# Fitting a nanobody to a bacterial four helix bundle protein

A glycine lies in a helix at the binding site of this bacterial four helix bundle protein. Having no side chain, it leaves a gap among its leucine, valine and tyrosine neighbours.

Target sequence: MAGFKSFEDLQCWKKARKLRVFVSKQLIAKFPDNEKYNLTSQIRNSSRSVGNNIAEGFGRFHYQENIQFCRIGRGSLFETLDHGITASDEGYINDDILIELRIHHDKTLLVLNGYIKYLNEQKNT

Starting nanobody sequence: QLQLVESGGGLVQAGGSMRLSCAASRNIRFYEMGWHRQAPGKQRELVAKILISVPEYADSVKGRFTISRDNTKNTVYLQMNSLKVEDTAVYYCAADFFIIDRTYWGQGTQVTVSS

The structures and outcomes here reflect computer predictions of the interface, not laboratory measurements. Numbering is sequential along each chain, without an antibody scheme.

At the start, the binder's CDR1 loop lay near target Tyr118, CDR2 covered target Leu110, and CDR3 reached from that glycine, Gly114, to the target's N-terminal segment. Each step changed the working design, the best binder so far, and was compared with it.

## Step 1

Binder Phe30, which rested against target Lys117, Tyr118 and Glu121, was changed to Ala. Predicted binding was reduced, and Phe30 stayed. The variant could not be placed reliably on the target. A methyl group probably cannot replace a ring that spans a tyrosine and the hydrocarbon stems of charged side chains.

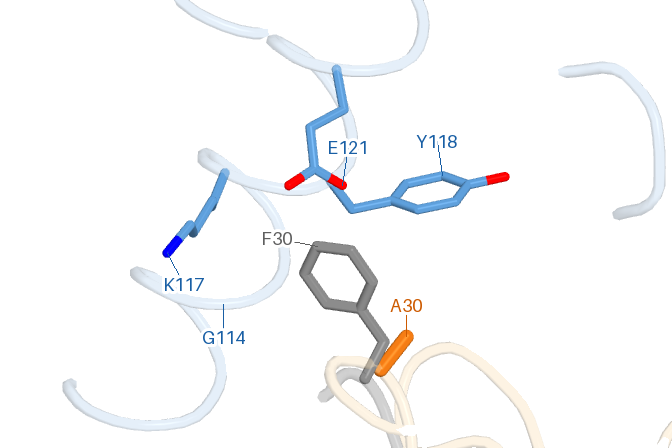
Phe30 to Ala, with the old side chain gray, the new one orange, and target Lys117, Tyr118 and Glu121 blue. Here and below, any dashes link polar atoms that lie close in one sampled model; the text goes by what most predictions agree on, which may be fewer bonds.

## Step 2

In CDR3, Ile99 was changed to Arg. The isoleucine touched target Phe4, Tyr115 and Tyr118, and its backbone hydrogen bonded to that of Gln11. The change reduced predicted binding and was dropped. No dependable placement emerged; a long, charged side chain presumably suited these aromatic surroundings poorly.

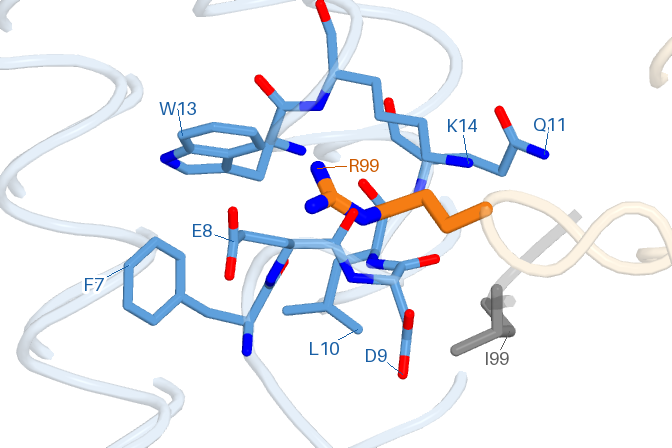
Ile99 to Arg, overlaid on the earlier pose, near target Asp9, Leu10 and Gln11.

## Step 3

Ile99 to Pro was paired with Asp101 to Glu. Both original residues hydrogen bonded to target Gln11, and Asp101 also formed a salt bridge with Lys14. Predicted binding was reduced, so neither change was kept. The complex was uncertain. Proline restricts the backbone and lacks an amide hydrogen, which may have disturbed the pairing with Gln11, although the glutamate could also have contributed.

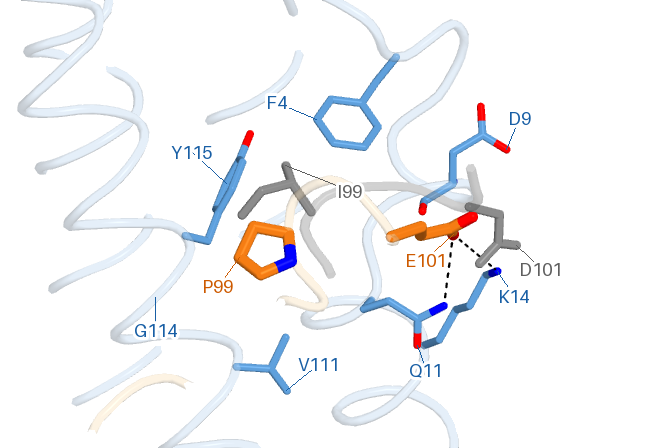
Ile99 to Pro and Asp101 to Glu, with target Gln11, Lys14 and Tyr115.

## Step 4

Phe30 to Lys replaced the ring lying on target Lys117, Tyr118 and Glu121 with a flexible cation. With predicted binding reduced, the starting design remained. No reliable pose showed whether the lysine could reach Glu121. Together with the alanine result, this suggested that the patch prefers a broad nonpolar partner.

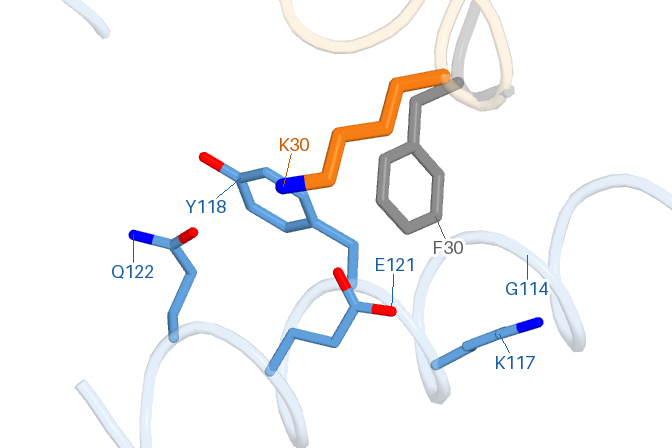
Phe30 to Lys, overlaid on the earlier pose, near target Lys117, Tyr118 and Glu121.

## Step 5

Three changes came together: Ile52 to Phe in CDR2, and Phe98 to Met and Ile100 to Tyr in CDR3. On the target, Ile52 had touched Leu110, Phe98 had covered Gly114, and Ile100 had met Phe4, Asp9 and Leu10. Predicted binding was greatly improved, and this became the working design.

Phe52 now spanned target Leu110 and Gly114, Met98 reached Val111 as well as Gly114, and Tyr100 lay against Lys5, Asp9 and Leu10. A ring and a flexible methionine may have filled the space over the glycine more closely, but no single change could be credited.

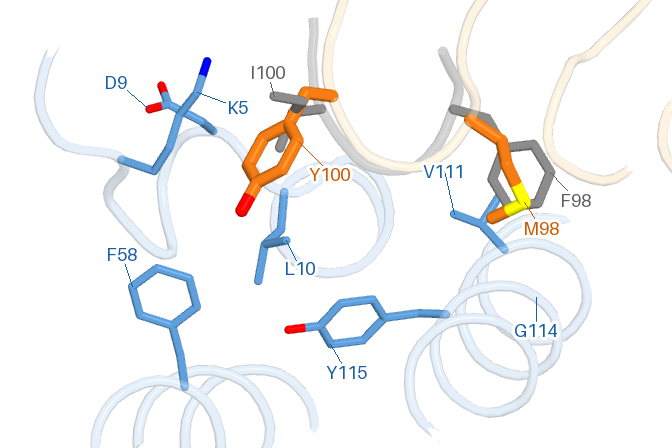
Ile100 to Tyr and Phe98 to Met, with target Lys5, Asp9, Leu10, Val111 and Gly114.

## Step 6

Arg29 to Lys, at CDR1's salt bridge with target Glu121, accompanied two reversions: Met98 to Phe, over Val111 and Gly114, and Tyr100 to Ile, beside Lys5, Asp9 and Leu10. The set reduced predicted binding and was discarded.

Lys29 kept the bridge but sat near the like charge of target Lys117, and Phe98 kept the methionine's partners. Ile100 touched only Asp9, making lost packing there a plausible cause.

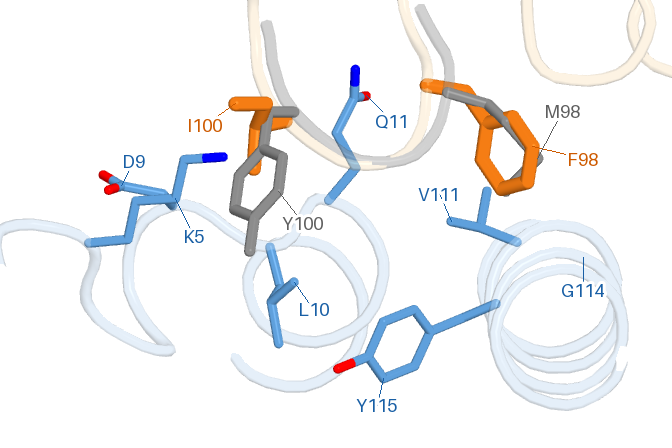
Tyr100 to Ile and Met98 to Phe, with target Lys5, Asp9, Leu10 and Val111.

## Step 7

Asp101 to Gly removed the binder side chain that bonded to target Gln11 and Lys14. Predicted binding improved, and the glycine was carried forward. It only grazed Gln11, so the contacts did not explain the gain. Perhaps glycine let the loop relax, or the aspartate's bonds had not repaid the cost of shedding water.

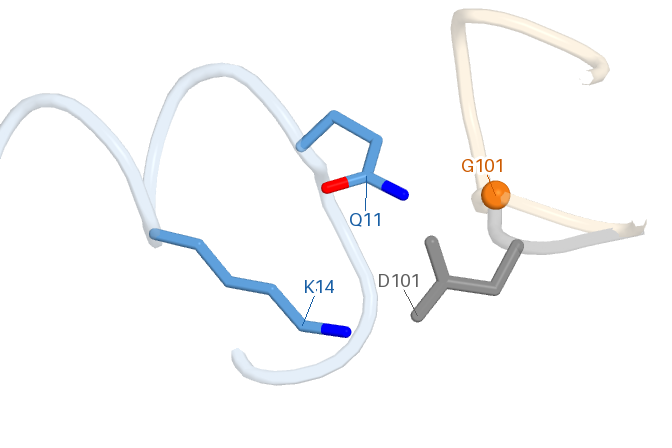
Asp101 to Gly, with target Gln11 and Lys14.

## Step 8

This step combined Arg29 to Met, Tyr100 to Leu and Gly101 to Ile. On the target, the arginine had paired with Glu121 near Lys117, the tyrosine had covered Lys5, Asp9 and Leu10, and the glycine had brushed Gln11. Predicted binding was sharply reduced, and the working design stood.

Met29 touched target Lys117, Leu100 met Phe4 and Asp9, and Ile101 met Gln11 and Lys14. Binder Leu100 and Phe97 gained backbone hydrogen bonds to Gln11. These additions apparently could not offset losing the salt bridge, the ring or the glycine's flexibility.

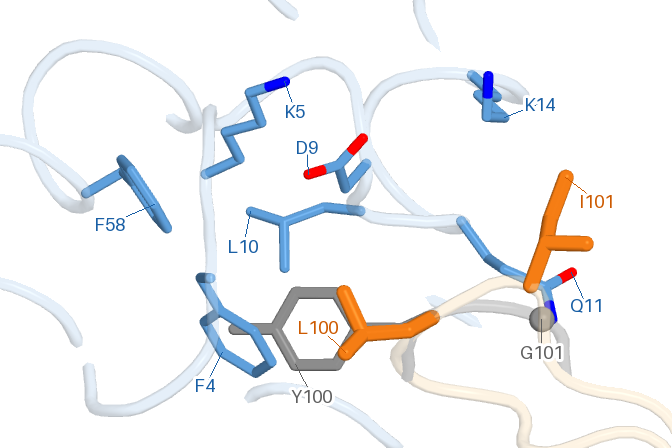
Tyr100 to Leu and Gly101 to Ile, with target Phe4, Asp9, Gln11 and Lys14.

## Step 9

Arg29 to Lys was joined by Arg102 to Glu in CDR3. Arg29 bridged to target Glu121 but lay near positive Lys117, while Arg102 had no steady partner. The pair improved predicted binding and entered the working design.

Lys29 held the bridge without crowding Lys117, and Glu102 formed another with target Lys5. Better charge matching was the likely reason, although the two contributions were not separated.

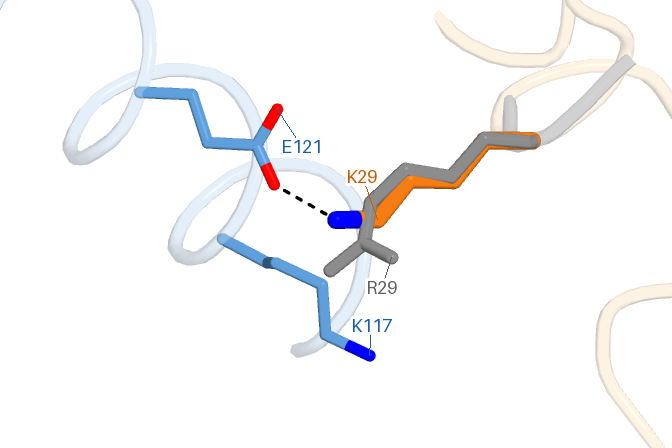
Arg29 to Lys, with target Lys117 and Glu121.

## Step 10

In CDR2, Leu51, which lay against target Leu110, was changed to Asp. A large reduction in predicted binding followed, so Leu51 was retained. The aspartate hardly reached Leu110, binder Val54 lost that contact, and Met98 left target Val111 and Gly114. A charge on this hydrophobic patch seems to have loosened the neighbouring packing too.

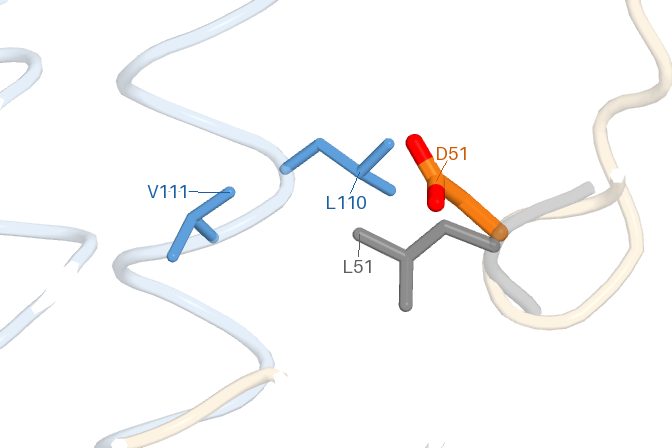
Leu51 to Asp, with target Leu110 and Val111.

## Step 11

Tyr100 to Gly removed the ring from target Lys5, Asp9 and Leu10, while Gly101 to Thr added bulk near Gln11. Predicted binding was greatly reduced, and both were rejected.

The new residues only skimmed Asp9, and the binder shifted. Its Leu51 moved from target Leu110 to Gln11 and Val111, Phe52 gained Val111 as Met98 lost it, and Phe30 lost Lys117. The original pair may have helped hold the binder in register.

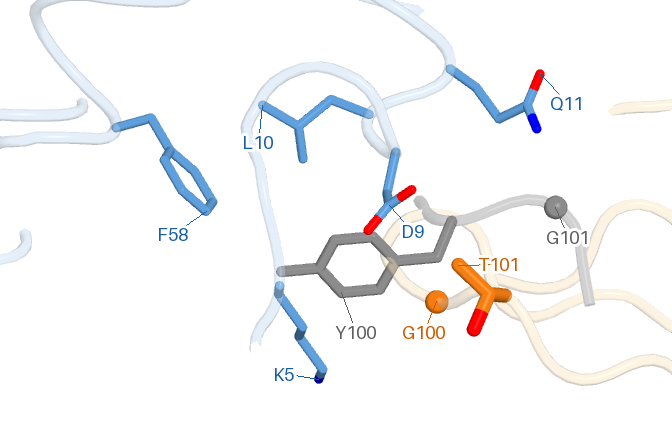
Tyr100 to Gly and Gly101 to Thr, with target Lys5, Asp9, Leu10 and Gln11.

## Step 12

Tyr100 to Ser and Glu102 to Arg altered both binder residues that contacted target Lys5. This strongly reduced predicted binding, and neither was adopted. Ser100 touched target Phe4 and Asp9, and binder Ile99 regained Phe4, but Arg102 found no lasting partner. Losing both the packing and the charge pairing at Lys5 probably mattered.

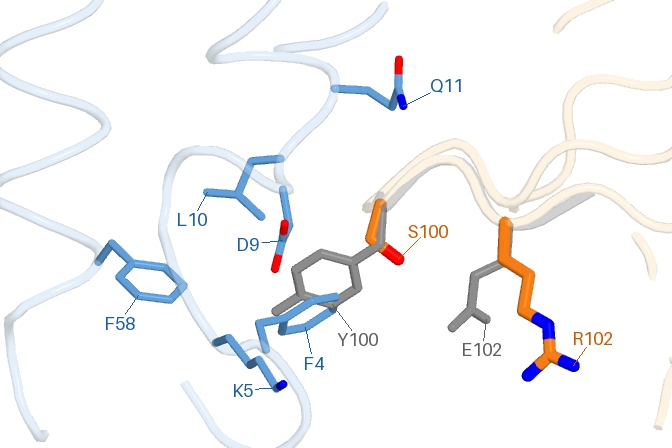
Tyr100 to Ser and Glu102 to Arg, with target Phe4, Lys5 and Asp9.

## Step 13

The changes were Phe30 to Leu, Leu51 to Tyr and Asp96 to Ser. Phe30 had spanned target Lys117, Tyr118 and Glu121, Leu51 had met Leu110, and Asp96 in CDR3 had no steady contact. Predicted binding was much reduced, leaving the working design in place.

Leu30 retained only Tyr118, and Ser96 stayed unengaged. Tyr51 reached target Leu110 and Val111, and Phe52 gained Lys117, but Met98 lost Val111 and Gly114. The smaller residue at 30 covered less, and the larger one at 51 may have displaced the methionine.

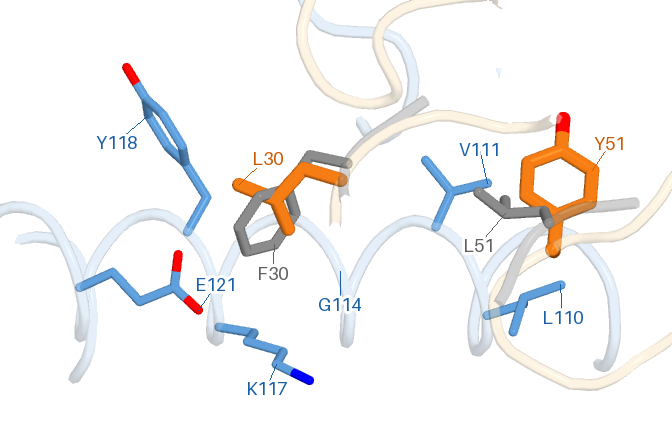
Phe30 to Leu and Leu51 to Tyr, with target Leu110, Val111 and Tyr118.

## Step 14

Phe52 to Gln, Ile99 to His and Tyr100 to Leu were tried together. The old residues had covered, respectively, target Leu110 and Gly114, Tyr115 and Tyr118, and the N-terminal segment. Predicted binding was greatly reduced, and none was kept. No trustworthy arrangement was found, possibly because two nonpolar contacts had become polar at once.

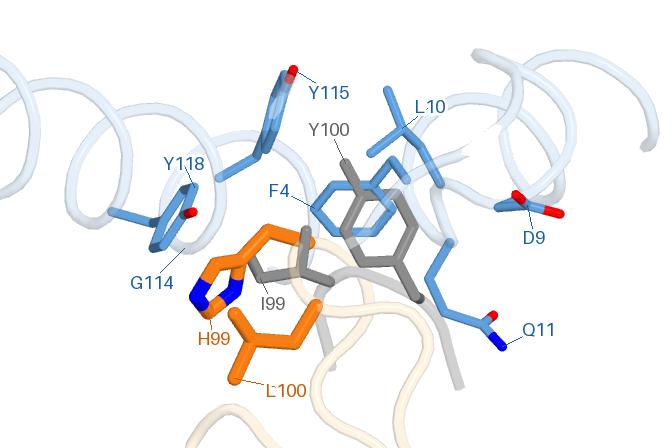
Ile99 to His and Tyr100 to Leu, with target Asp9, Leu10, Tyr115 and Tyr118.

## Step 15

Lys29 to Arg and Phe30 to Gln changed the binder residues meeting target Glu121 and its neighbours, while Val54 to Trp enlarged one resting on Leu110. The combination markedly reduced predicted binding and was set aside. Its contacts could not be assigned with confidence. Loss of Phe30 would fit the earlier results, although tryptophan might also have been too bulky.

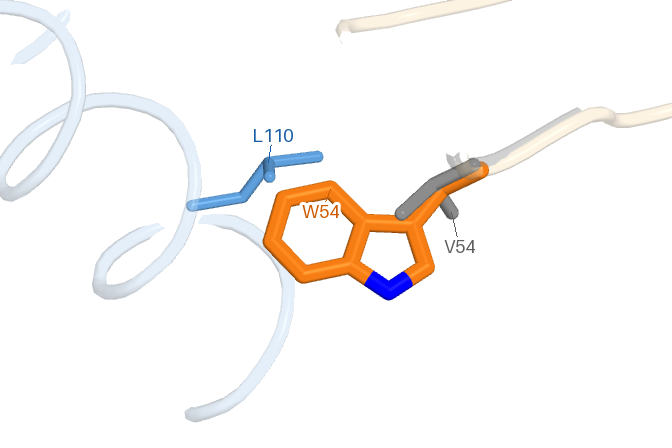
Val54 to Trp, overlaid on the earlier pose, beside target Leu110.

## Step 16

Asp96 to Asn came with Met98 to Leu and Tyr100 to Thr. Asp96 lacked a steady partner, Met98 covered target Val111 and Gly114, and Tyr100 met Lys5, Asp9 and Leu10. Predicted binding was reduced, so the set was dropped.

Asn96 remained unengaged, and Leu98 kept the methionine's contacts. Thr100 made a backbone hydrogen bond to target Gln11 and, with binder Ile99, touched Phe4, but Glu102 lost its bridge to Lys5. The tyrosine may have supported that bridge.

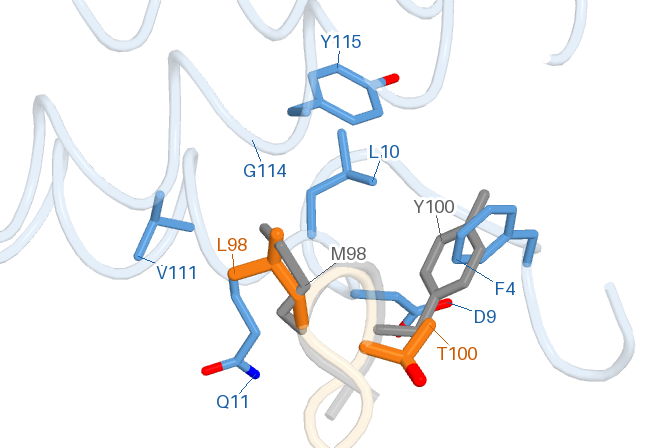
Tyr100 to Thr and Met98 to Leu, with target Phe4, Gln11, Val111 and Gly114.

## Step 17

Asp96 to Asn, at a position without steady target contact, was paired with Met98 to Gly, over target Val111 and Gly114. Predicted binding was heavily reduced, and neither change was retained. The binder's placement was unreliable. Setting glycine opposite glycine probably left a void, although that change was not tested alone.

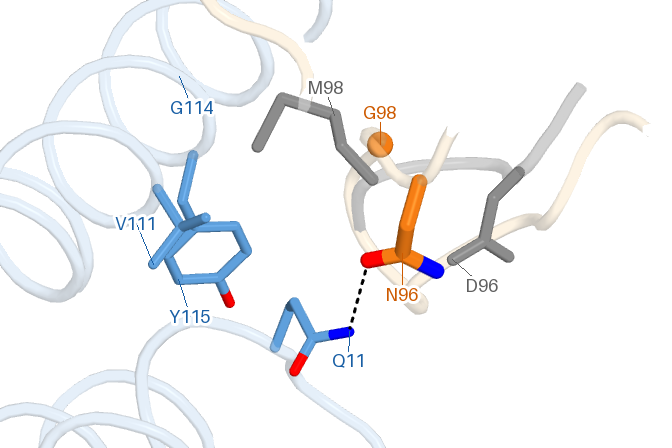
Met98 to Gly and Asp96 to Asn, with target Val111 and Gly114.

## What this target wants from a binder

The best design came from step 9 and carried Arg29 to Lys, Ile52 to Phe, Phe98 to Met, Ile100 to Tyr, Asp101 to Gly and Arg102 to Glu. Its interface was modelled with confidence, and predicted binding was greatly improved over the start.

Final sequence: QLQLVESGGGLVQAGGSMRLSCAASRNIKFYEMGWHRQAPGKQRELVAKILFSVPEYADSVKGRFTISRDNTKNTVYLQMNSLKVEDTAVYYCAADFMIYGETYWGQGTQVTVSS

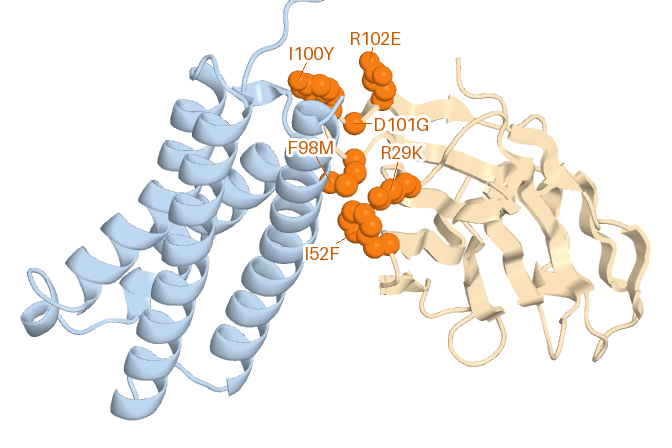
The final complex, with the target pale blue, the binder pale orange, and side chains that differ from the start as orange spheres.

The predictions favor a nonpolar cover for the target's helix: binder Leu51, Phe52 and Val54 around Leu110, Met98 over Val111 and Gly114, and Phe30, Phe97 and Ile99 around Tyr118. Ile99 also pairs its backbone with target Gln11. At the N-terminal segment, they favor binder Tyr100 followed by a small, flexible Gly101. Complementary charges complete the interface, with binder Lys29 facing Glu121 and binder Glu102 facing Lys5.

Single changes support the choices at binder positions 30, 51, 99 and 101; the others rest on combined changes or modelled contacts. The predictions argue against charges at 30, 51 or 99, removing the side chain at 98, and giving up the rings at 30 and 100. They also caution against prizing every polar bond, since removing those of Asp101 improved predicted binding.